The antibody Fv described here covered a largely hydrophobic surface of the ribosomal silencing factor RsfS from Pseudomonadota, where several strands lay beside a short helix and its neighboring loops. All structures were predicted, and every change in binding came from a computational assessment of those structures, with nothing measured.

Target sequence: MNTDQITAAVVEAIEDIKGQDIVVLDVSAQSSLFERMVIASADSTRQTKAIAHNVQEKLKEAGIPDQGIEGLASGEWVLLDLGSVIVHVMQPAVRQYYNLEALWSAAADQRSRRQSEA

Starting Fv: VH: QVQLVQSGAEVKKPGASVKVSCKAFGYTFTFYIIHWVRQAPGQGLEWVGWIWIYYGITNYAQKFQGRVTMTRDTSISTAYMELSRLRSDDTAVYYCAREQLPSPAFDIWGQGTMVTVSS VL: DIQMTQSPSSVSASVGDRVTIACRASESIGNSLNWYQQRPGKAPQLLIYAADKLESGVPSRFSGSGSGTDFTLTINSLQPEDFATYYCQQTFPGLWTFGGGTKLEIK

Co-folded model of the target and the binder:
């Protein structure tokens, strides 16, 4: 499976468990470690864990085993490494605090400025 | 055992640069944010900045903008802080620290690296 | 920027005493406040996060309280190892400001 296919499978697995506010960021221009970031929210720590487990199971069935998972104990923020795709399932307050979308936008703006100034 | 191990003490002249390393053990290095905090002799703690390891995204305290660079090498689980154009008031112990998730607190600290800037 | 003011700057106490250390933020930070202990010559250690949550492995004689602008670290029944410097730290989105510290000395 390529990165776009992995991303689509991840989004579907999140939707299966009613994950909310799903955002997909293309990070391939800014990172050599991975190509896509998928961010989603859940209403409870149990739902966060259930989403993360479903993503893990569905991608394993499709031949993409995860390379690591963190945060299952608390369920407030679970990270899942699928190689070219990184999945964040976050409680809304945690997501608002870290605001990964804005941090990523700031990094993209800096790269654009350097390229135009070269 | 979860720990951060820093490089050894440095003695530098004004105008030079210093690069301090921070090697992580016992946890998934790429999932976390590493902060740098310094402490001048007899003084309190001062936040320098952070690097989000997986993304390579950095954020620096305004005081250090233009003089500090934070990088990492994920292949050896090591974060770096480089401070340029050193002056005598940069003399301090420099700590790296891991931000625990999901609560923004520094749960694991390196042992500190003394950087002395003198002519 | 948010300023953090710790008081007192130092305190003398005896083993077995109860000690209270205060930290004030210049504007409301909710519960975005941590407490650290630093023994002489050592790196800081996390004691309390999110104003009142005890870090794993920290003795229950330590407690934190407060919200908004006023925060307190309390140490019940001081032990010899508690003589150290204590720092509060605010973490209200994107800001990582330490208080000036409180040195706890043996009387």
């Amino acid at each position: 499976m390529n990165t776009d296919q992995i991303t689509a499978a991840v989004v579907e697995a999140i939707e299966d468990i009613k994950g909310q506010d799903i955002v997909v960021l293309d990070v391939s221009a800014q990172s050599s470690l991975f190509e896509r970031m998928v961010i989603a929210s859940a209403d409870s720590t149990r739902q966060t864990k259930a989403i993360a487990h479903n993503v893990q199971e569905k991608l394993k069935e499709a031949g993409i085993p995860d390379q690591g998972i963190e945060g299952l104990a608390s369920g407030e923020w679970v990270l899942l490494d699928l190689g070219s795709v990184i999945v964040h399932v976050m409680q809304p307050a945690v997501r608002q605090y870290y605001n990964l979308e804005a941090l990523w936008s700031a990094a993209a703006d800096q790269r654009s400025r350097r390229q135009s100034e070269a | 055992q979860v720990q951060l191990v820093q490089s050894g003490a440095e003695v530098k002249k004004p105008g030079a640069s210093v690069k301090v390393s921070c090697k992580a053990f016992g946890y998934t290095f790429t999932f976390y944010i590493i902060h740098w905090v310094r402490q001048a002799p007899g003084q309190g703690l001062e936040w320098v900045g952070w690097i989000w390891i997986y993304y390579g995204i950095t954020n620096y305290a305004q005081k250090f903008q233009g003089r500090v660079t934070m990088t990492r090498d994920t292949s050896i689980s090591t974060a770096y802080m480089e401070l340029s154009r050193l002056r005598s008031d940069d003399t301090a112990v420099y700590y790296c620290a891991r931000e625990q998730l999901p609560s923004p607190a520094f749960d694991i600290w390196g042992q500190g690296t003394m950087v002395t800037v003198s002519s | 920027d948010i300023q953090m003011t710790q008081s007192p700057s130092s305190v003398s106490a005896s083993v077995g005493d109860r000690v209270t250390i205060a930290c004030r933020a210049s504007e409301s930070i909710g519960n975005s406040l941590n407490w650290y202990q630093q023994r002489p010559g050592k790196a800081p250690q996390l004691l309390i996060y999110a104003a009142d949550k005890l870090e794993s492995g920290v003795p229950s004689r330590f407690s934190g309280s407060g919200s908004g602008t006023d925060f307190t670290l309390t140490i019940n029944s001081l032990q010899p190892e508690d003589f150290a410097t204590y720092y509060c730290q605010q973490t209200f989105p994107g800001l990582w400001t330490f208080g000036g510290g409180t040195k706890l000395e043996i009387k």

Numbering is sequential along each chain. Binder residues carry the prefix VH or VL, and all others belong to RsfS. Each variant was compared with its parent sequence, the best design at that point.

Variant 1, VH Y32F with VH Y55T, scored below the starting design. VH Tyr32 had only grazed Glu70, whereas VH Tyr55, in CDR-H2, had rested against Phe34, Met37, His88 and Trp104 and hydrogen-bonded to His88. No reliable pose emerged. Threonine was probably too short to fill that site, although the two mutations were not separated.

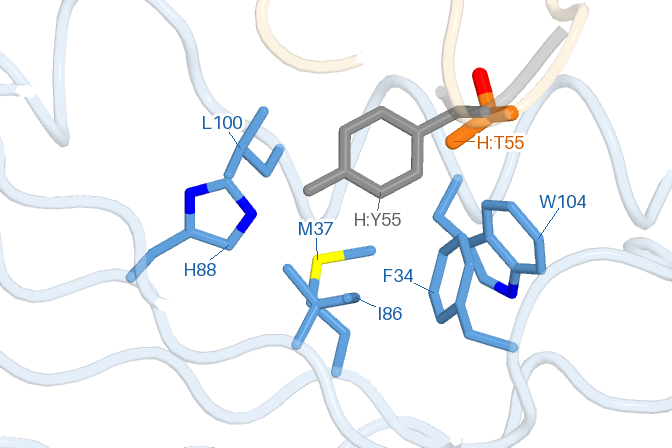
VH Y55T is overlaid on the parent pose near Phe34, Met37 and His88, with the old side chain gray, the new one orange and target residues blue. Throughout, dashed lines are the polar contacts of just the one model drawn; the text counts only contacts that most of the models share.

Variant 2, VH Y55F with VH I57W, was strongly disfavored by the calculation and could not be placed with confidence. Phenylalanine lacked the hydroxyl needed for the His88 hydrogen bond, and tryptophan may have crowded the spot where VH Ile57 had met Trp104 and Ala107.

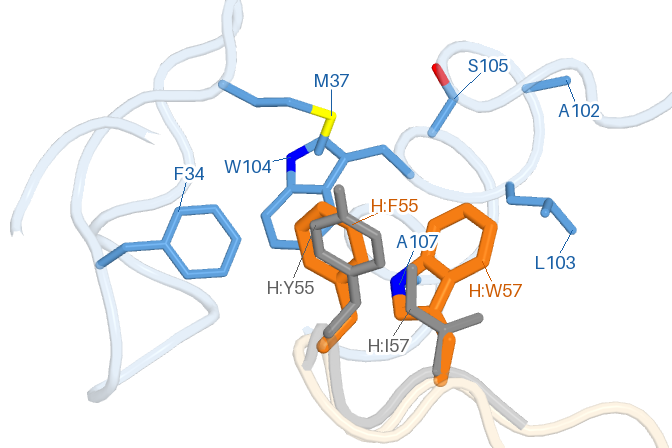
VH Y55F and VH I57W are overlaid on the parent pose near Phe34, Trp104 and Ala107.

Variant 3 combined VH E99R with VL G94N, and predicted binding was much weaker. VH Glu99, in CDR-H3, had hydrogen-bonded to Tyr98, while VL Gly94 had no consistent partner. The new pose was uncertain, but replacing a hydrogen-bond acceptor with a long, positive donor was a plausible cause.

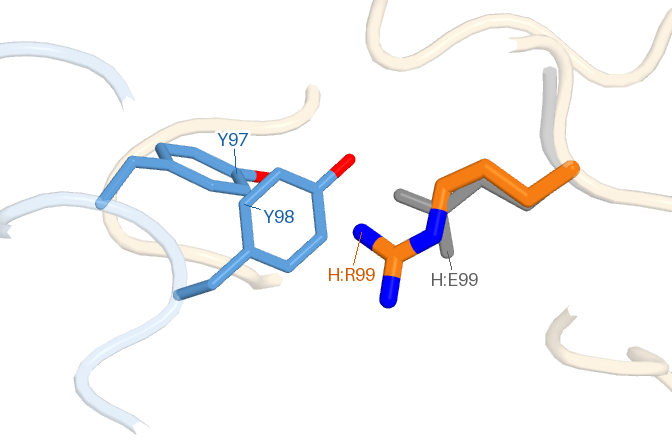
VH E99R is overlaid on the parent pose beside Tyr97 and Tyr98.

Variant 4, VH L101I, scored below the parent sequence. The CDR-H3 leucine had lain against Trp77, and the isoleucine variant gave no dependable pose. Both side chains are hydrophobic and equal in size, so branching nearer the backbone probably spoiled the fit.

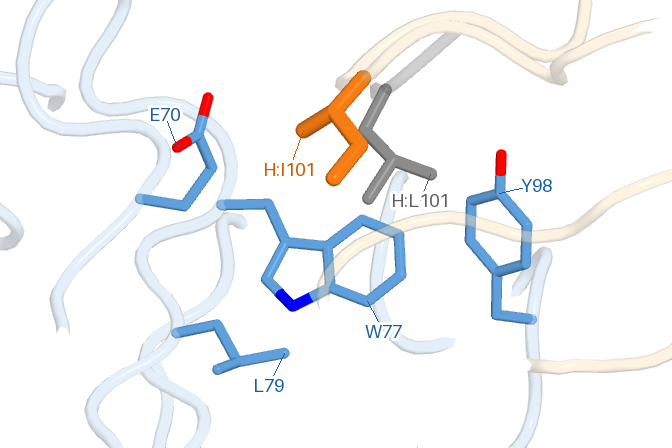
VH L101I is shown with Glu70, Trp77, Leu79 and Tyr98.

Variant 5, VH Y54R with VL P93T, was favored by the calculation and became the parent sequence. VH Tyr54 had contacted Phe34 and Ile86 and hydrogen-bonded to Asp81; arginine kept the Ile86 contact and formed a salt bridge with Asp81. In CDR-L3, VL Pro93 had leaned on Tyr97, whereas threonine only brushed Tyr97, Arg111, Ser112 and Arg114. The pose also shifted, so the gain could have reflected the charge pair, a more flexible loop or the new placement.

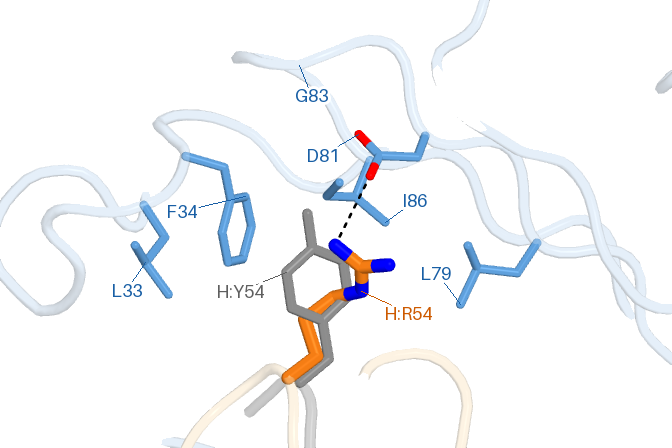
VH Y54R is shown with Phe34, Asp81 and Ile86.

Variant 6, VH W52Y, scored far below this new parent sequence. The CDR-H2 tryptophan had spanned Trp77, Tyr98, Leu100 and Leu103. No trustworthy complex was obtained with tyrosine, whose smaller ring probably could not cover so broad a hydrophobic patch.

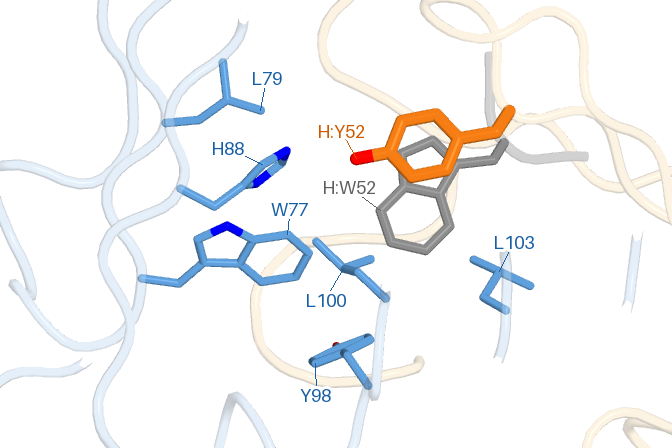
VH W52Y is shown among Trp77, Tyr98, Leu100 and Leu103.

Variant 7 carried VH F31Y and VH S103K; predicted binding was stronger, and both were kept. In CDR-H1, VH Phe31 had touched Gly68, Ile69, Glu70 and Leu79, of which tyrosine retained Glu70 and Leu79. VH Ser103 had skimmed Glu76 and Tyr98, and lysine skimmed only Tyr98. Elsewhere, VL Trp96 gained a hydrogen bond to Tyr97. That bond may have helped, but contacts at the mutated positions did not explain the gain.

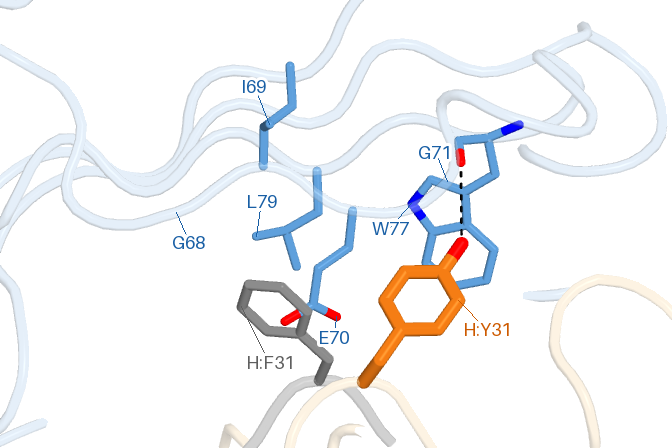
VH F31Y is shown with Gly68, Ile69, Glu70 and Leu79.

Variant 8, VH Y55F with VH K103G, was strongly disfavored, and its pose was unresolved. Phenylalanine again removed the hydroxyl that bonded to His88. VH Lys103 had made little contact, but glycine could have loosened CDR-H3, so the loss could not be assigned to the hydroxyl alone.

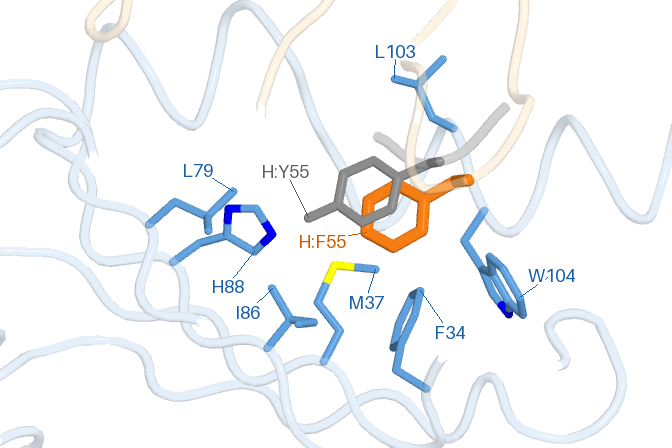
VH Y55F is shown with Phe34, Met37, His88 and Trp104.

In variant 9, VH P104Y made predicted binding much weaker. The proline had sat against Tyr97, and no convincing pose was found after its replacement. Its compact, rigid ring may have both fitted that surface and shaped CDR-H3 in a way that bulky tyrosine could not.

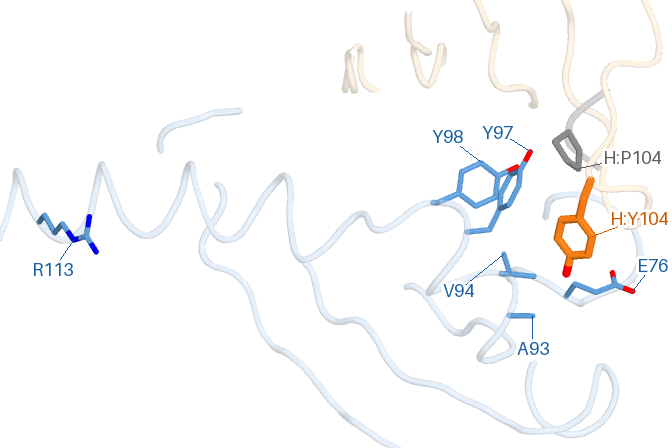
VH P104Y is shown near Val94, Tyr97 and Tyr98.

Variant 10, VH Y55I with VL F92Y, scored far below the parent sequence and lacked a reliable pose. Isoleucine offered neither an aromatic ring nor a partner for His88. In the parent sequence, VL Phe92 lay along Arg113 and Arg114, with a main-chain hydrogen bond to Arg113. Tyrosine could in principle have preserved these contacts, making the VH mutation the likelier cause.

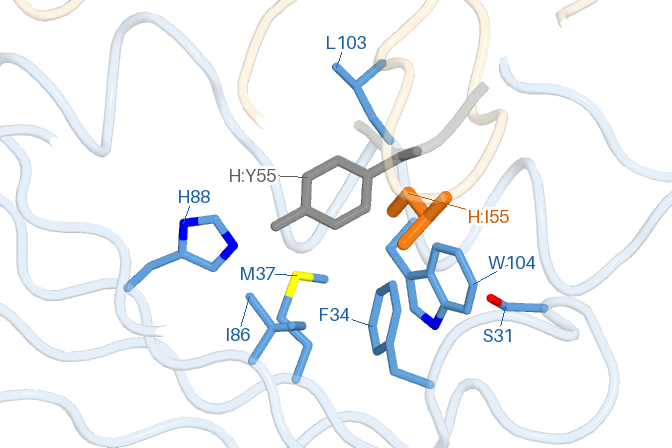
VH Y55I is shown with Phe34, Met37, His88 and Trp104.

Variant 11, VH Y55L with VL F92L, was heavily disfavored by the calculation, again without a settled pose. Leucine kept both sites hydrophobic but gave up the His88 hydrogen bond and the flat rings that had met Phe34 and Arg113, respectively. Either mutation could have been responsible.

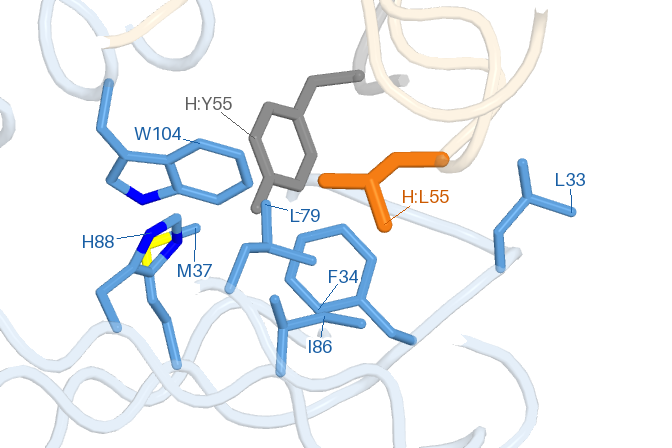
VH Y55L is shown with Phe34, Met37, Ile86 and His88.

Variant 12 introduced VH L101I into the current parent sequence and scored far below it. Leucine had reached both Trp77 and Tyr98, but isoleucine reached only Trp77, and the pose moved. VH Trp52 lost Leu103, VH Pro102 lost Val94, and VH Glu99 lost a salt bridge to Arg111. New contacts of VH Tyr31 with Gly68, VH Ile33 with Tyr98 and VH Trp52 with His88 apparently did not compensate. A small change in shape thus seemed to spread across the interface.

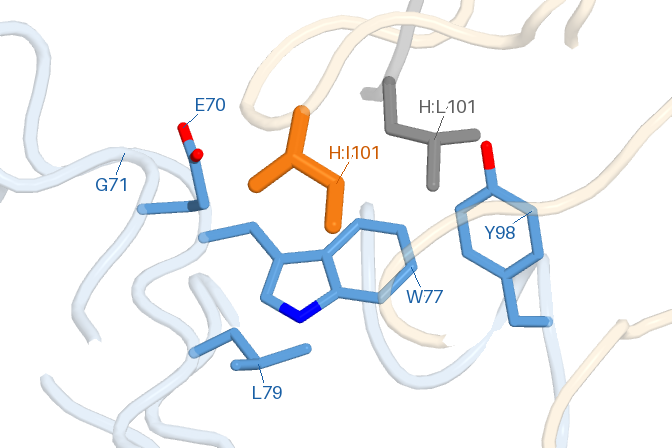
VH L101I is shown beside Trp77, Leu79 and Tyr98.

For variant 13, VH N59Y with VL T93E, predicted binding was much weaker. VH Asn59 had hydrogen-bonded to Gln110, an arrangement that the larger tyrosine may have disrupted. VL Thr93 had been in light contact with Arg111 and Arg114, where glutamate might have seemed suitable, but without a credible pose its effect remained unknown.

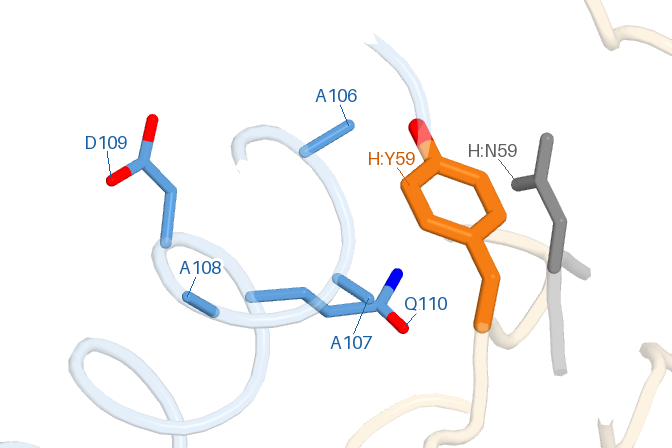
VH N59Y is shown near Ala107, Asp109 and Gln110.

Variant 14, VH R54L, scored above the parent sequence and replaced it. Leucine gave up the salt bridge to Asp81 and nestled against Phe34 and Ile86. VH Tyr31 also gained contact with Gly68, while VL Trp96 lost its hydrogen bond to Tyr97. Covering nonpolar surface was probably worth more here than a charge pair, which must repay the cost of shedding water.

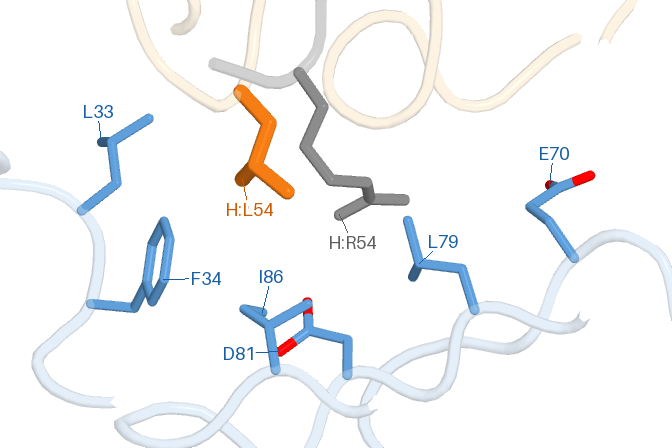
VH R54L is shown with Phe34, Asp81 and Ile86.

Variant 15, VH P104R, was strongly disfavored. Arginine touched Tyr98 as well as the proline's partner Tyr97, but the pose shifted, with VH Trp52 losing Leu103 and VH Tyr55 gaining Leu100. Together with the tyrosine result, this suggested that the small size or rigidity of proline mattered more than added reach.

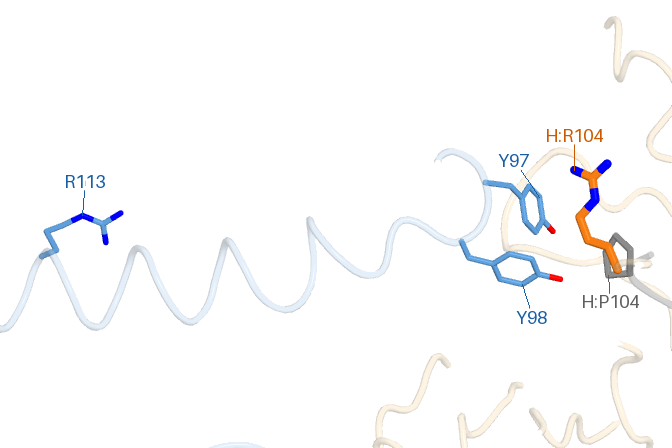
VH P104R is shown with Tyr97, Tyr98 and Arg113.

Variant 16, VH Y55V, gave much weaker predicted binding and no well-defined pose. Valine could not hydrogen-bond to His88 and was probably too short to span Phe34, Met37 and Trp104. This single mutation isolated the importance of VH Tyr55, though it did not distinguish the ring from the hydroxyl.

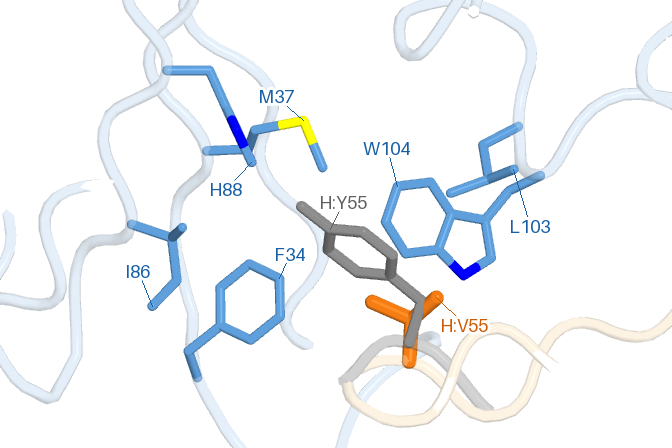
VH Y55V is overlaid on the parent pose near Phe34, Met37, His88 and Trp104.

The best design overall was variant 14, which scored far above the starting Fv and differed from it by VH F31Y, VH Y54L, VH S103K and VL P93T. Its interface was predicted with confidence.

Final Fv: VH: QVQLVQSGAEVKKPGASVKVSCKAFGYTFTYYIIHWVRQAPGQGLEWVGWIWILYGITNYAQKFQGRVTMTRDTSISTAYMELSRLRSDDTAVYYCAREQLPKPAFDIWGQGTMVTVSS VL: DIQMTQSPSSVSASVGDRVTIACRASESIGNSLNWYQQRPGKAPQLLIYAADKLESGVPSRFSGSGSGTDFTLTINSLQPEDFATYYCQQTFTGLWTFGGGTKLEIK

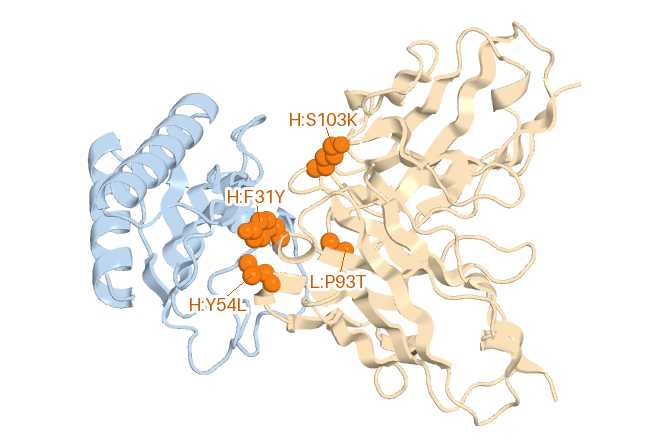
The final complex is shown with RsfS pale blue, the Fv pale orange and side chains that differ from the start as orange spheres.

Taken together, the predictions favored a closely fitted hydrophobic center. This comprised the broad ring of VH Trp52 over Trp77, Tyr98, Leu100 and Leu103, and VH Tyr55 against Phe34, Met37 and Trp104 with a hydrogen bond to His88. From CDR-H3, VH Leu101, VH Pro102 and VH Pro104 covered Trp77, Tyr97 and Tyr98. At VH position 54, leucine was preferred to arginine despite the nearby Asp81.

Around this center, the favored model used polar partners, whose individual contributions were not isolated: VH Tyr31 and VH Tyr32 for Asp81 and Glu70, VH Asn59 for the Asp109 backbone, and acidic VH Glu99 for Tyr98 and Arg111. VL Glu27, VL Ser32 and CDR-L3, including VL Phe92, engaged the target's C-terminal arginines. The calculations argued against shrinking the aromatic residues at VH positions 52 and 55, branching near the backbone at VH position 101, replacing VH Pro104 with a large side chain and, less certainly, reversing the charge at VH position 99.